# Redesigning a nanobody against a copper-binding helical bundle

The target is a four-helix bundle copper-binding protein from Bacillus.

Target sequence: MEEDAGMMAECIRLDRECAEMCGFALQAMTRNSPYAEDICQLCAKVCEACGNECSLHKHDHCQLCAESCFACAEAFRKIAS

Starting nanobody, numbered sequentially along the chain: QVQLVESGGGVVQAGGSLRLSCAASGSISGPSILAWYRQAPGNVRRLVAAILVPNGKTNYEDSVRGRFTISRDNAENTVSLQMNSLKPEDTAIYYCNVWQDDYGGSGFTVSWGQGTQVTVSS

This is the structural model for those sequences.
Amino acid sequence: MEEDAGMMAECIRLDRECAEMCGFALQAMTRNSPYAEDICQLCAKVCEACGNECSLHKHDHCQLCAESCFACAEAFRKIAS
Amino acid sequence: QVQLVESGGGVVQAGGSLRLSCAASGSISGPSILAWYRQAPGNVRRLVAAILVPNGKTNYEDSVRGRFTISRDNAENTVSLQMNSLKPEDTAIYYCNVWQDDYGGSGFTVSWGQGTQVTVSS
């Protein structure tokens, strides 16, 4: 359905944005960037937003995305603290 | 893609101990976060402990701090969770997880294990 296709496209786009931010944050931490804590906090916010949006959709892929996004946000927030 | 296998779960009396182990079948070289999460019935998966590779920084959920210890064995490609002073509220499926950089890509790779059940009886 067109509505279902639109929801999948949005989840995929959010998934990609979250994954790119997490990769950037991980690299910043391992290089001891003076900005690593700020980047990890931003990463956590991006992942929470992605998780919140994906959790609103019933597709299995969107639910799995939401779980991973919330787990990612939790991990980066804890490691940055 | 790394495959993860958890082991060491089981049934234990309150106050007891268990040691969970997570073996990786692929390379976990380079920047990564190795973590244990748990999921109790009817709840979402929550972080228990994490360790940053390569610098070894660790962090724990408040309710397990001082009782659980996450550790890594680079030579064996394993991450472990020593769980002491177990309580019934620790009952959950425990999942091993790796968050790692996608070398040469623009992404971030996530790997999950299948989980191991821990049951703490009173």

All structures here are computed, and the effect of each substitution is inferred from those predictions rather than measured.

## CDR1 and the patch around target L26

The first trial makes S32→G in the nanobody's CDR1, and predicted affinity falls sharply. S32 only grazes target L26, yet with glycine the nanobody has no reliable placement on the target. So faint a contact hardly explains the loss, though glycine's flexibility may loosen the loop. The starting design remains the parent sequence, the one on which the next trial builds.

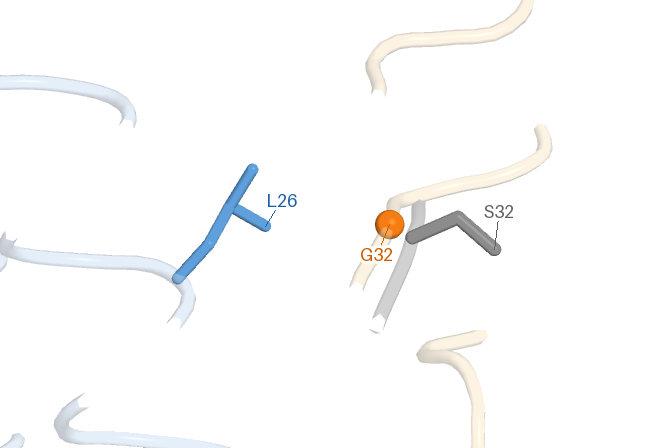
S32→G beside target L26, with the old side chain in gray, the new one in orange and target residues in blue. Here and below, any dashes link polar atoms that lie close in one sampled model; the description keeps to bonds found in a majority of the models.

With S32→P/I33→Y/F108→Y, predicted binding is greatly reduced. In the parent sequence, binder I33 rests against target L26 and F76, while F108 in CDR3 covers target A19, C22, G23, L26 and F76. The variant constrains the CDR1 backbone and adds bulk and hydroxyl groups over a nonpolar surface. Its position on the target is uncertain, no single substitution can be blamed, and all are dropped.

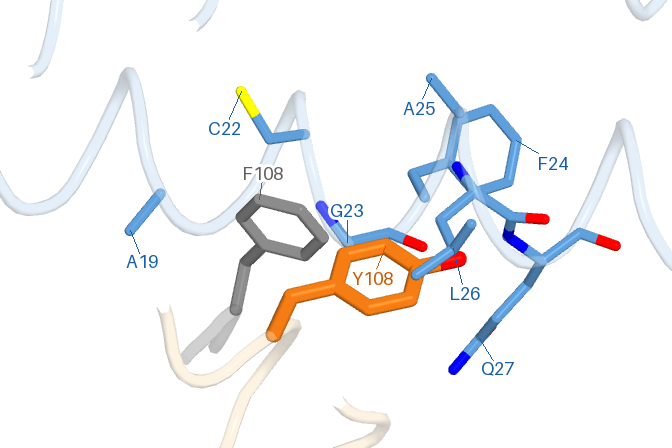
F108→Y near target A19, C22, G23 and L26, with the variant laid onto the earlier design's pose.

## CDR2, CDR3 and the edges of the site

P54→N/K57→G/D101→N is predicted to impair binding severely. Binder P54 originally touches target T30, K57 hydrogen-bonds to the backbone of target I79, and D101 hydrogen-bonds to target Q27. Asparagine could still bond to Q27, but glycine has no side chain to offer, and losing proline may relax CDR2. With no dependable complex to inspect, these remain guesses, and the parent sequence stands.

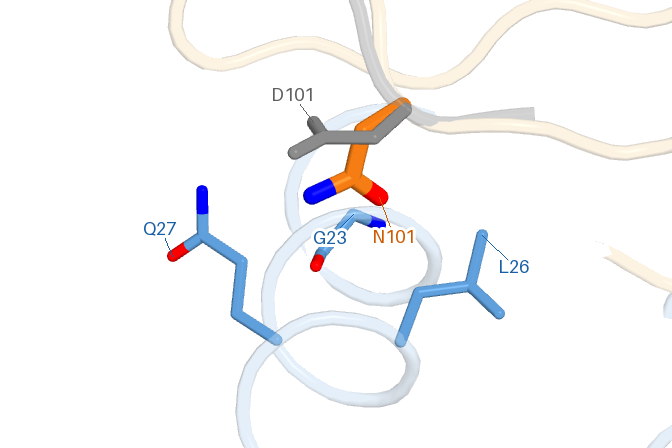
D101→N near target G23, L26 and Q27.

The next trial, D101→Y/S106→D/F108→Y, is expected to hurt and is not kept. Besides altering binder F108 and the partner of target Q27, it puts an acid at position 106, where serine brushes target E20. Repulsion between the acids is plausible, but the variant's placement is too uncertain to confirm it.

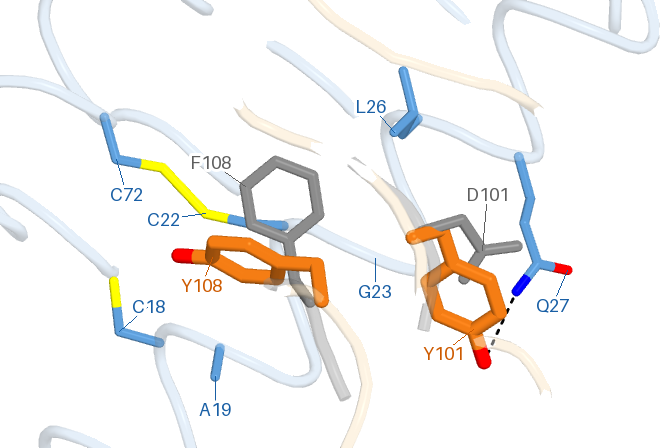
F108→Y and D101→Y near target A19, G23, L26 and Q27.

Predicted affinity drops steeply with L52→K/N59→T, both in CDR2. Binder L52 lies against target M29, and N59 both touches target K78 and hydrogen-bonds to its backbone. Lysine brings a charge to a greasy contact, and threonine may be too short to reach that backbone. Either could explain why no convincing complex forms in the prediction, and neither is carried forward.

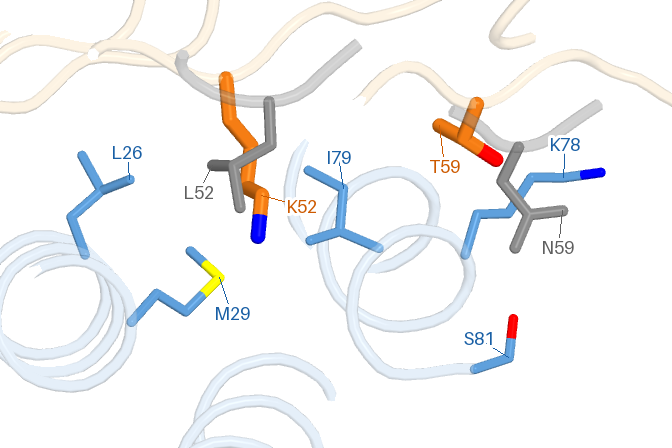
L52→K and N59→T near target M29, K78 and I79.

For I33→Y/D101→Y/G107→T, predicted binding is reduced, again without a trustworthy arrangement of the chains. Tyrosines replace the binder's contacts with target L26, F76 and Q27, and threonine adds a side chain where G107 skims target G23. Crowding is a possible cause, but the trial cannot locate it. The parent sequence is unchanged.

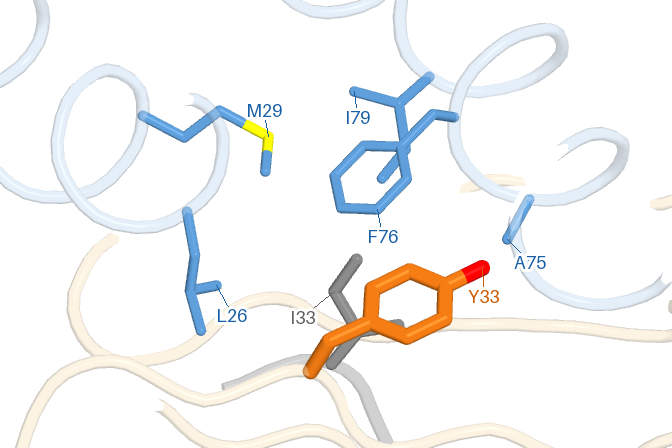
I33→Y near target L26, F76 and I79.

## The surface around target C72 and F76

V110→I, in CDR3, is predicted to impair binding badly. Binder V110 has no consistent contact with the target, and the isoleucine variant cannot be placed with confidence. The contacts do not explain why one added carbon costs so much. Valine stays.

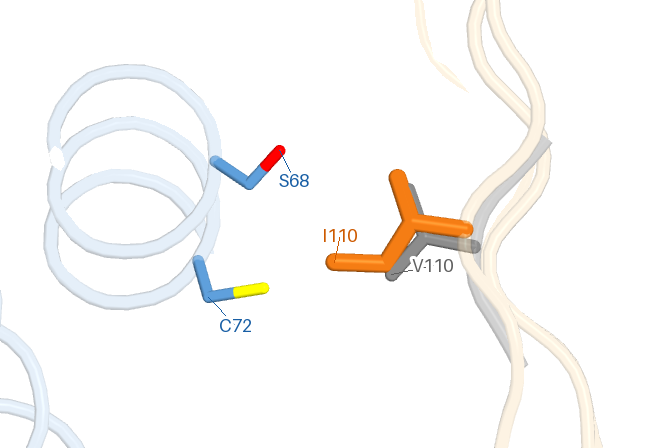
V110→I near target S68 and C72.

With W99→F, also in CDR3, predicted affinity rises sharply. Tryptophan rests on target A71 and C72, and phenylalanine keeps those contacts while adding A75. Binder F108 now reaches C72 too, and N55 gains a hydrogen bond to the backbone of target M29, although binder A50 and D101 lose their packing against target I79 and Q27, respectively.

Alanine and cysteine have small side chains, so a compact, nonpolar ring may sit closer to this surface and let the surrounding loops settle. The variant becomes the parent sequence.

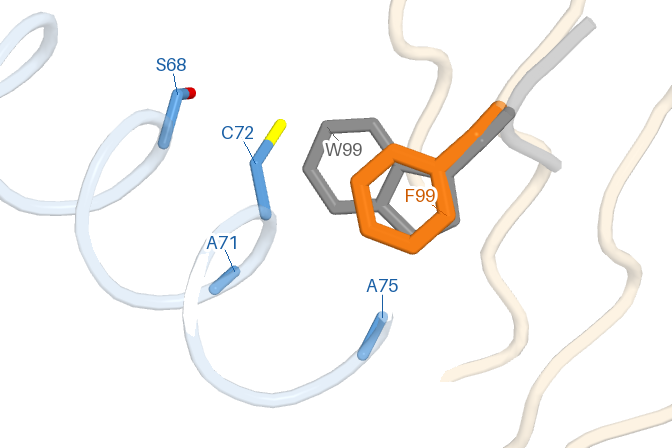
W99→F against target A71, C72 and A75.

I33→L/V110→M is predicted to improve binding. At binder position 33, the contacts shift from target L26 and F76 to A75, F76 and I79. At 110, a marginal touch on target C72 becomes firm contact with A71 and C72. Binder K57 and N59 close against target I79 as L52 leaves it, and F99 trades target A71 and A75 for A19.

Leucine branches farther from the backbone than isoleucine, and methionine is longer and more flexible than valine, so both may reach nonpolar surface more easily. This trial cannot divide the credit, and both join the parent sequence.

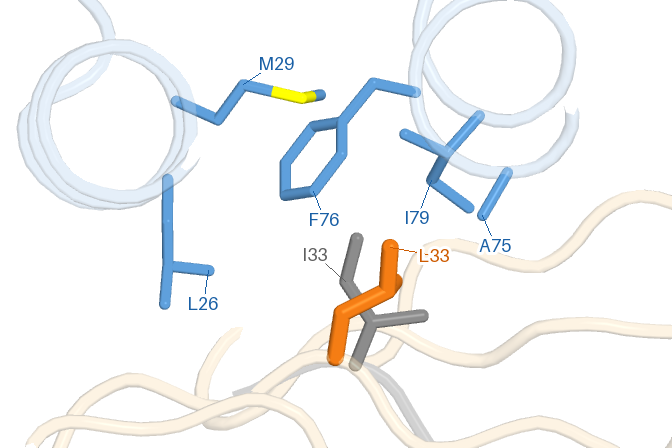
I33→L near target A75, F76 and I79.

After L33→A, predicted binding is greatly reduced. Alanine's methyl group is unlikely to span target A75, F76 and I79 as leucine does, and the complex loses its well-defined arrangement. This patch appears to need a substantial side chain, so leucine is retained.

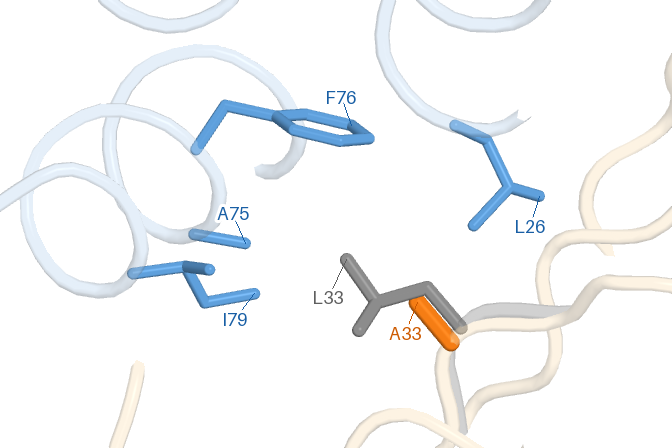
L33→A near target A75, F76 and I79.

The reversal L33→I is also expected to hurt a great deal. Isoleucine still meets target F76 and I79 but misses A75. Binder K57 and N59 lose their packing against I79, and K57 loses a hydrogen bond to the backbone of target A80, while binder Y60 gains a backbone hydrogen bond to target K78.

Leucine and isoleucine are isomers, which points to shape as the difference. Because M110 is still present, the result also suggests that leucine mattered to the earlier paired gain. L33 stays.

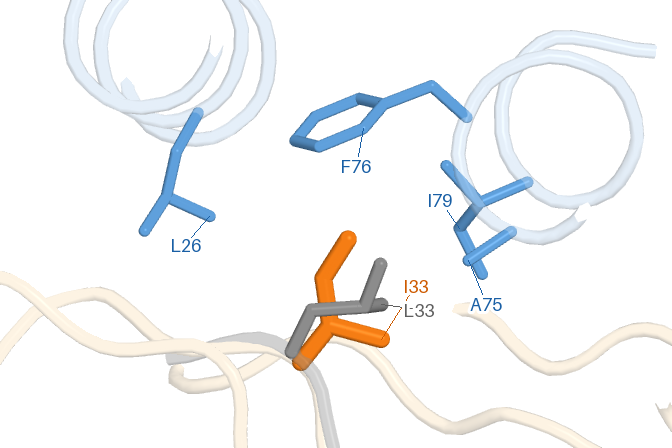
L33→I near target A75, F76 and I79.

## Contacts with target G23, Q27 and I79

Predicted binding is improved by I51→W/T58→S/F108→Y. In CDR2, W51 makes a faint contact with target I79 where isoleucine had no steady one, and S58 grazes I79 much as threonine did. Y108 keeps phenylalanine's contacts with target G23 and L26 and now hydrogen-bonds to Q27, while giving up a backbone hydrogen bond to target R16. Binder L52 regains I79, though K57, N59 and F99 each lose a contact.

Tyrosine suits a spot where nonpolar surface borders a glutamine, but the gain belongs to the substitutions as a group. F108→Y also appeared in earlier losing combinations, a reminder that a group's outcome says little about each member. All three enter the parent sequence.

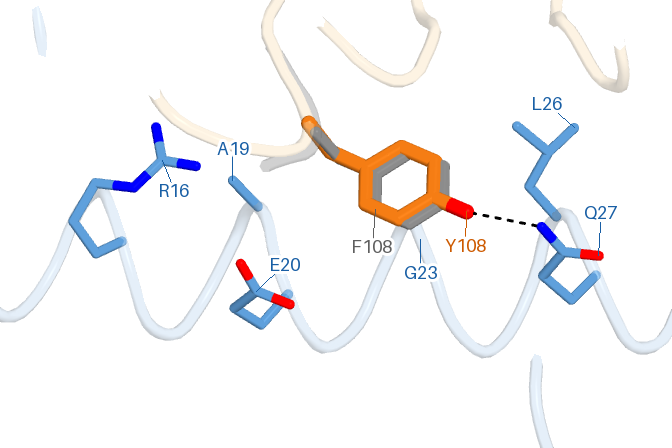
F108→Y near target R16, G23, L26 and Q27.

With L33→F, predicted affinity falls. Phenylalanine touches the same target residues as leucine: A75, F76 and I79. Around it, however, binder L47 loses target A75, L52 loses I79, and N59 loses its hydrogen bond to S81, while K57 picks up M29. The larger ring may hold its neighbors away from the surface. Leucine remains in place.

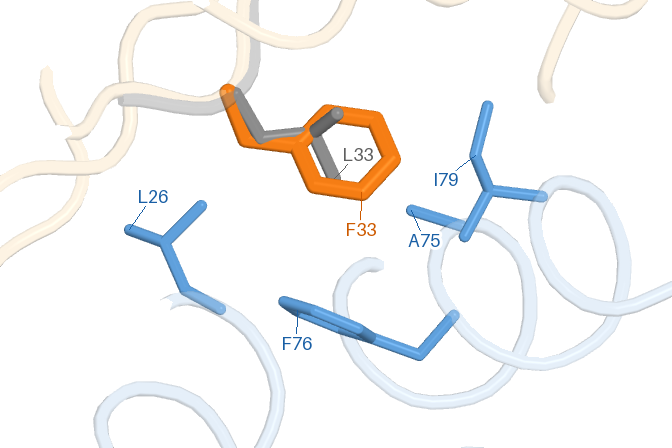
L33→F against target A75, F76 and I79.

Y108→Q leaves predicted binding essentially unchanged. Glutamine gives up target G23, L26 and Q27, instead hydrogen-bonding to R16 and touching A19. Binder D101 takes over the hydrogen bond to Q27, while S106 loses its bond to R16 and M110 loses target A71. These exchanges seem to balance, so an aromatic ring is apparently not essential here. The parent sequence keeps tyrosine.

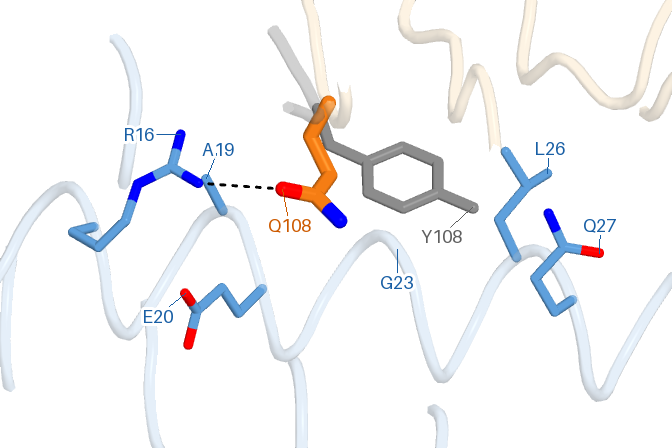
Y108→Q near target R16, A19, G23 and Q27.

## The loops along target R16 to T30

P31→I/W51→I/S106→G is predicted to impair binding severely. Binder P31 sits against target L26 and T30, whereas isoleucine makes no stable contact. Position 51 stays at the fringe of target I79. G106 loses serine's backbone hydrogen bond to target R16 and only skims A19 and E20.

Binder L33 also loses target A75 and F76, and L47 loses A75, despite new contacts for F99 and Y108. Removing proline may reshape CDR1 and displace L33, though the trial does not isolate that effect. The variant is set aside.

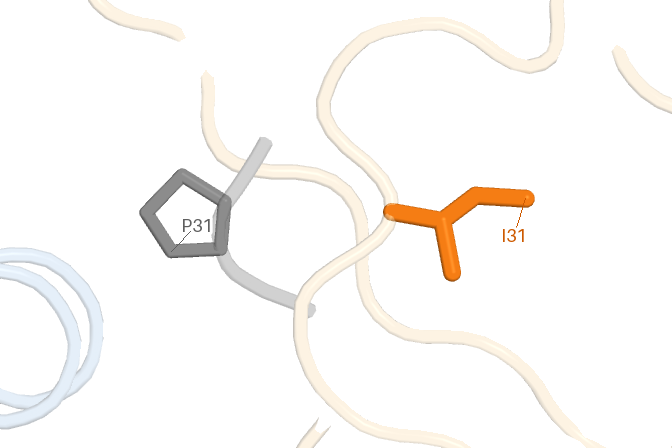
P31→I, with the old binder laid onto the new pose and no target residue close enough to be drawn.

Predicted affinity falls steeply with S32→D/F99→Y. Binder position 32 grazes target L26 both before and after. In the parent sequence, F99 now nestles among target C22, G23, L26, C72 and F76. Tyrosine hydrogen-bonds to the backbone of A19 and G23 and keeps C22, L26 and F76, but no longer packs against G23 or C72. Binder N55 loses its hydrogen bonds to target M29 and N32, and S106 loses its bond to R16.

The hydroxyl may shift a well-seated ring, or aspartate may disturb CDR1. Either way, the new hydrogen bonds do not rescue the variant, and it is not kept.

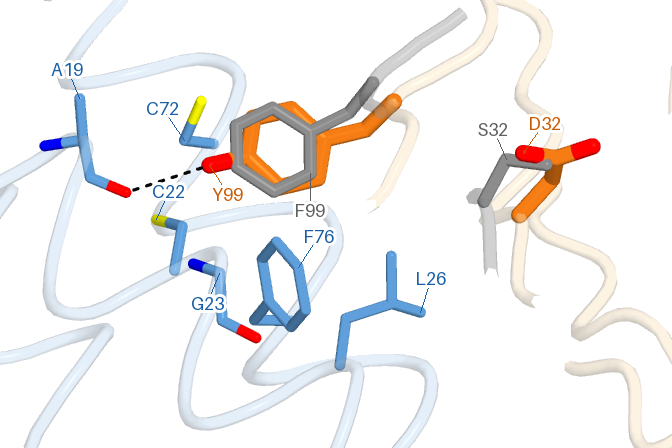
F99→Y and S32→D, with target A19, C22, G23, L26, C72 and F76.

## What this target wants

The best design carries I33→L/I51→W/T58→S/W99→F/F108→Y/V110→M. Its interface is confidently modelled, and its predicted binding is greatly improved over the start.

Final nanobody: QVQLVESGGGVVQAGGSLRLSCAASGSISGPSLLAWYRQAPGNVRRLVAAWLVPNGKSNYEDSVRGRFTISRDNAENTVSLQMNSLKPEDTAIYYCNVFQDDYGGSGYTMSWGQGTQVTVSS

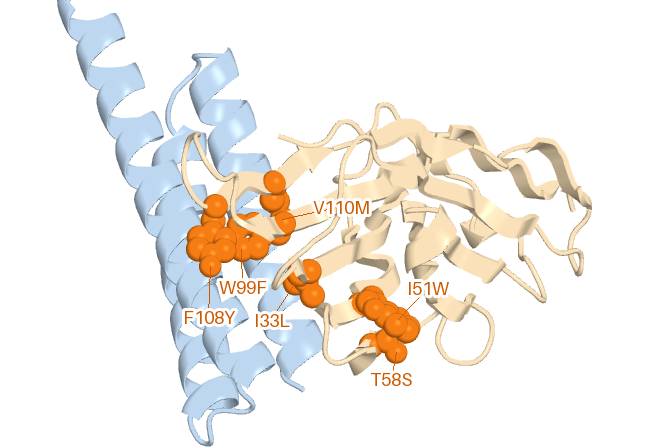
The final complex, with the target in pale blue, the binder in pale orange and side chains that differ from the start as orange spheres.

The predictions favor closely fitted, nonpolar side chains at the center of the site. The clearest evidence is for phenylalanine over tryptophan at binder position 99, among target C22, G23, L26, C72 and F76, and for leucine at 33, against A75, F76 and I79. Binder M110 covers target S68, A71 and C72, while P31 and L52 meet the stretch from L26 to T30, though their individual contributions are less certain.

Around that center, the models favor polar partners. Binder N55, K57 and N59 hydrogen-bond to the target backbone at M29, I79 and K78, and S106 bonds to R16 through its own backbone. Position 108 accepts tyrosine facing target Q27 or glutamine facing R16. The framework, untouched in these trials, also takes part: Y37 and W112 meet target A71, L47 lies along E74, A75 and K78, and R45 and D62 form salt bridges with E67 and K78.

The predictions disfavor alanine, isoleucine or phenylalanine in place of L33 and, in the starting design, glycine at 32 or isoleucine at 110. Replacing the binder's prolines, putting a charge at 52 and adding a hydroxyl at 99 also call for caution, although each was tried only alongside other substitutions.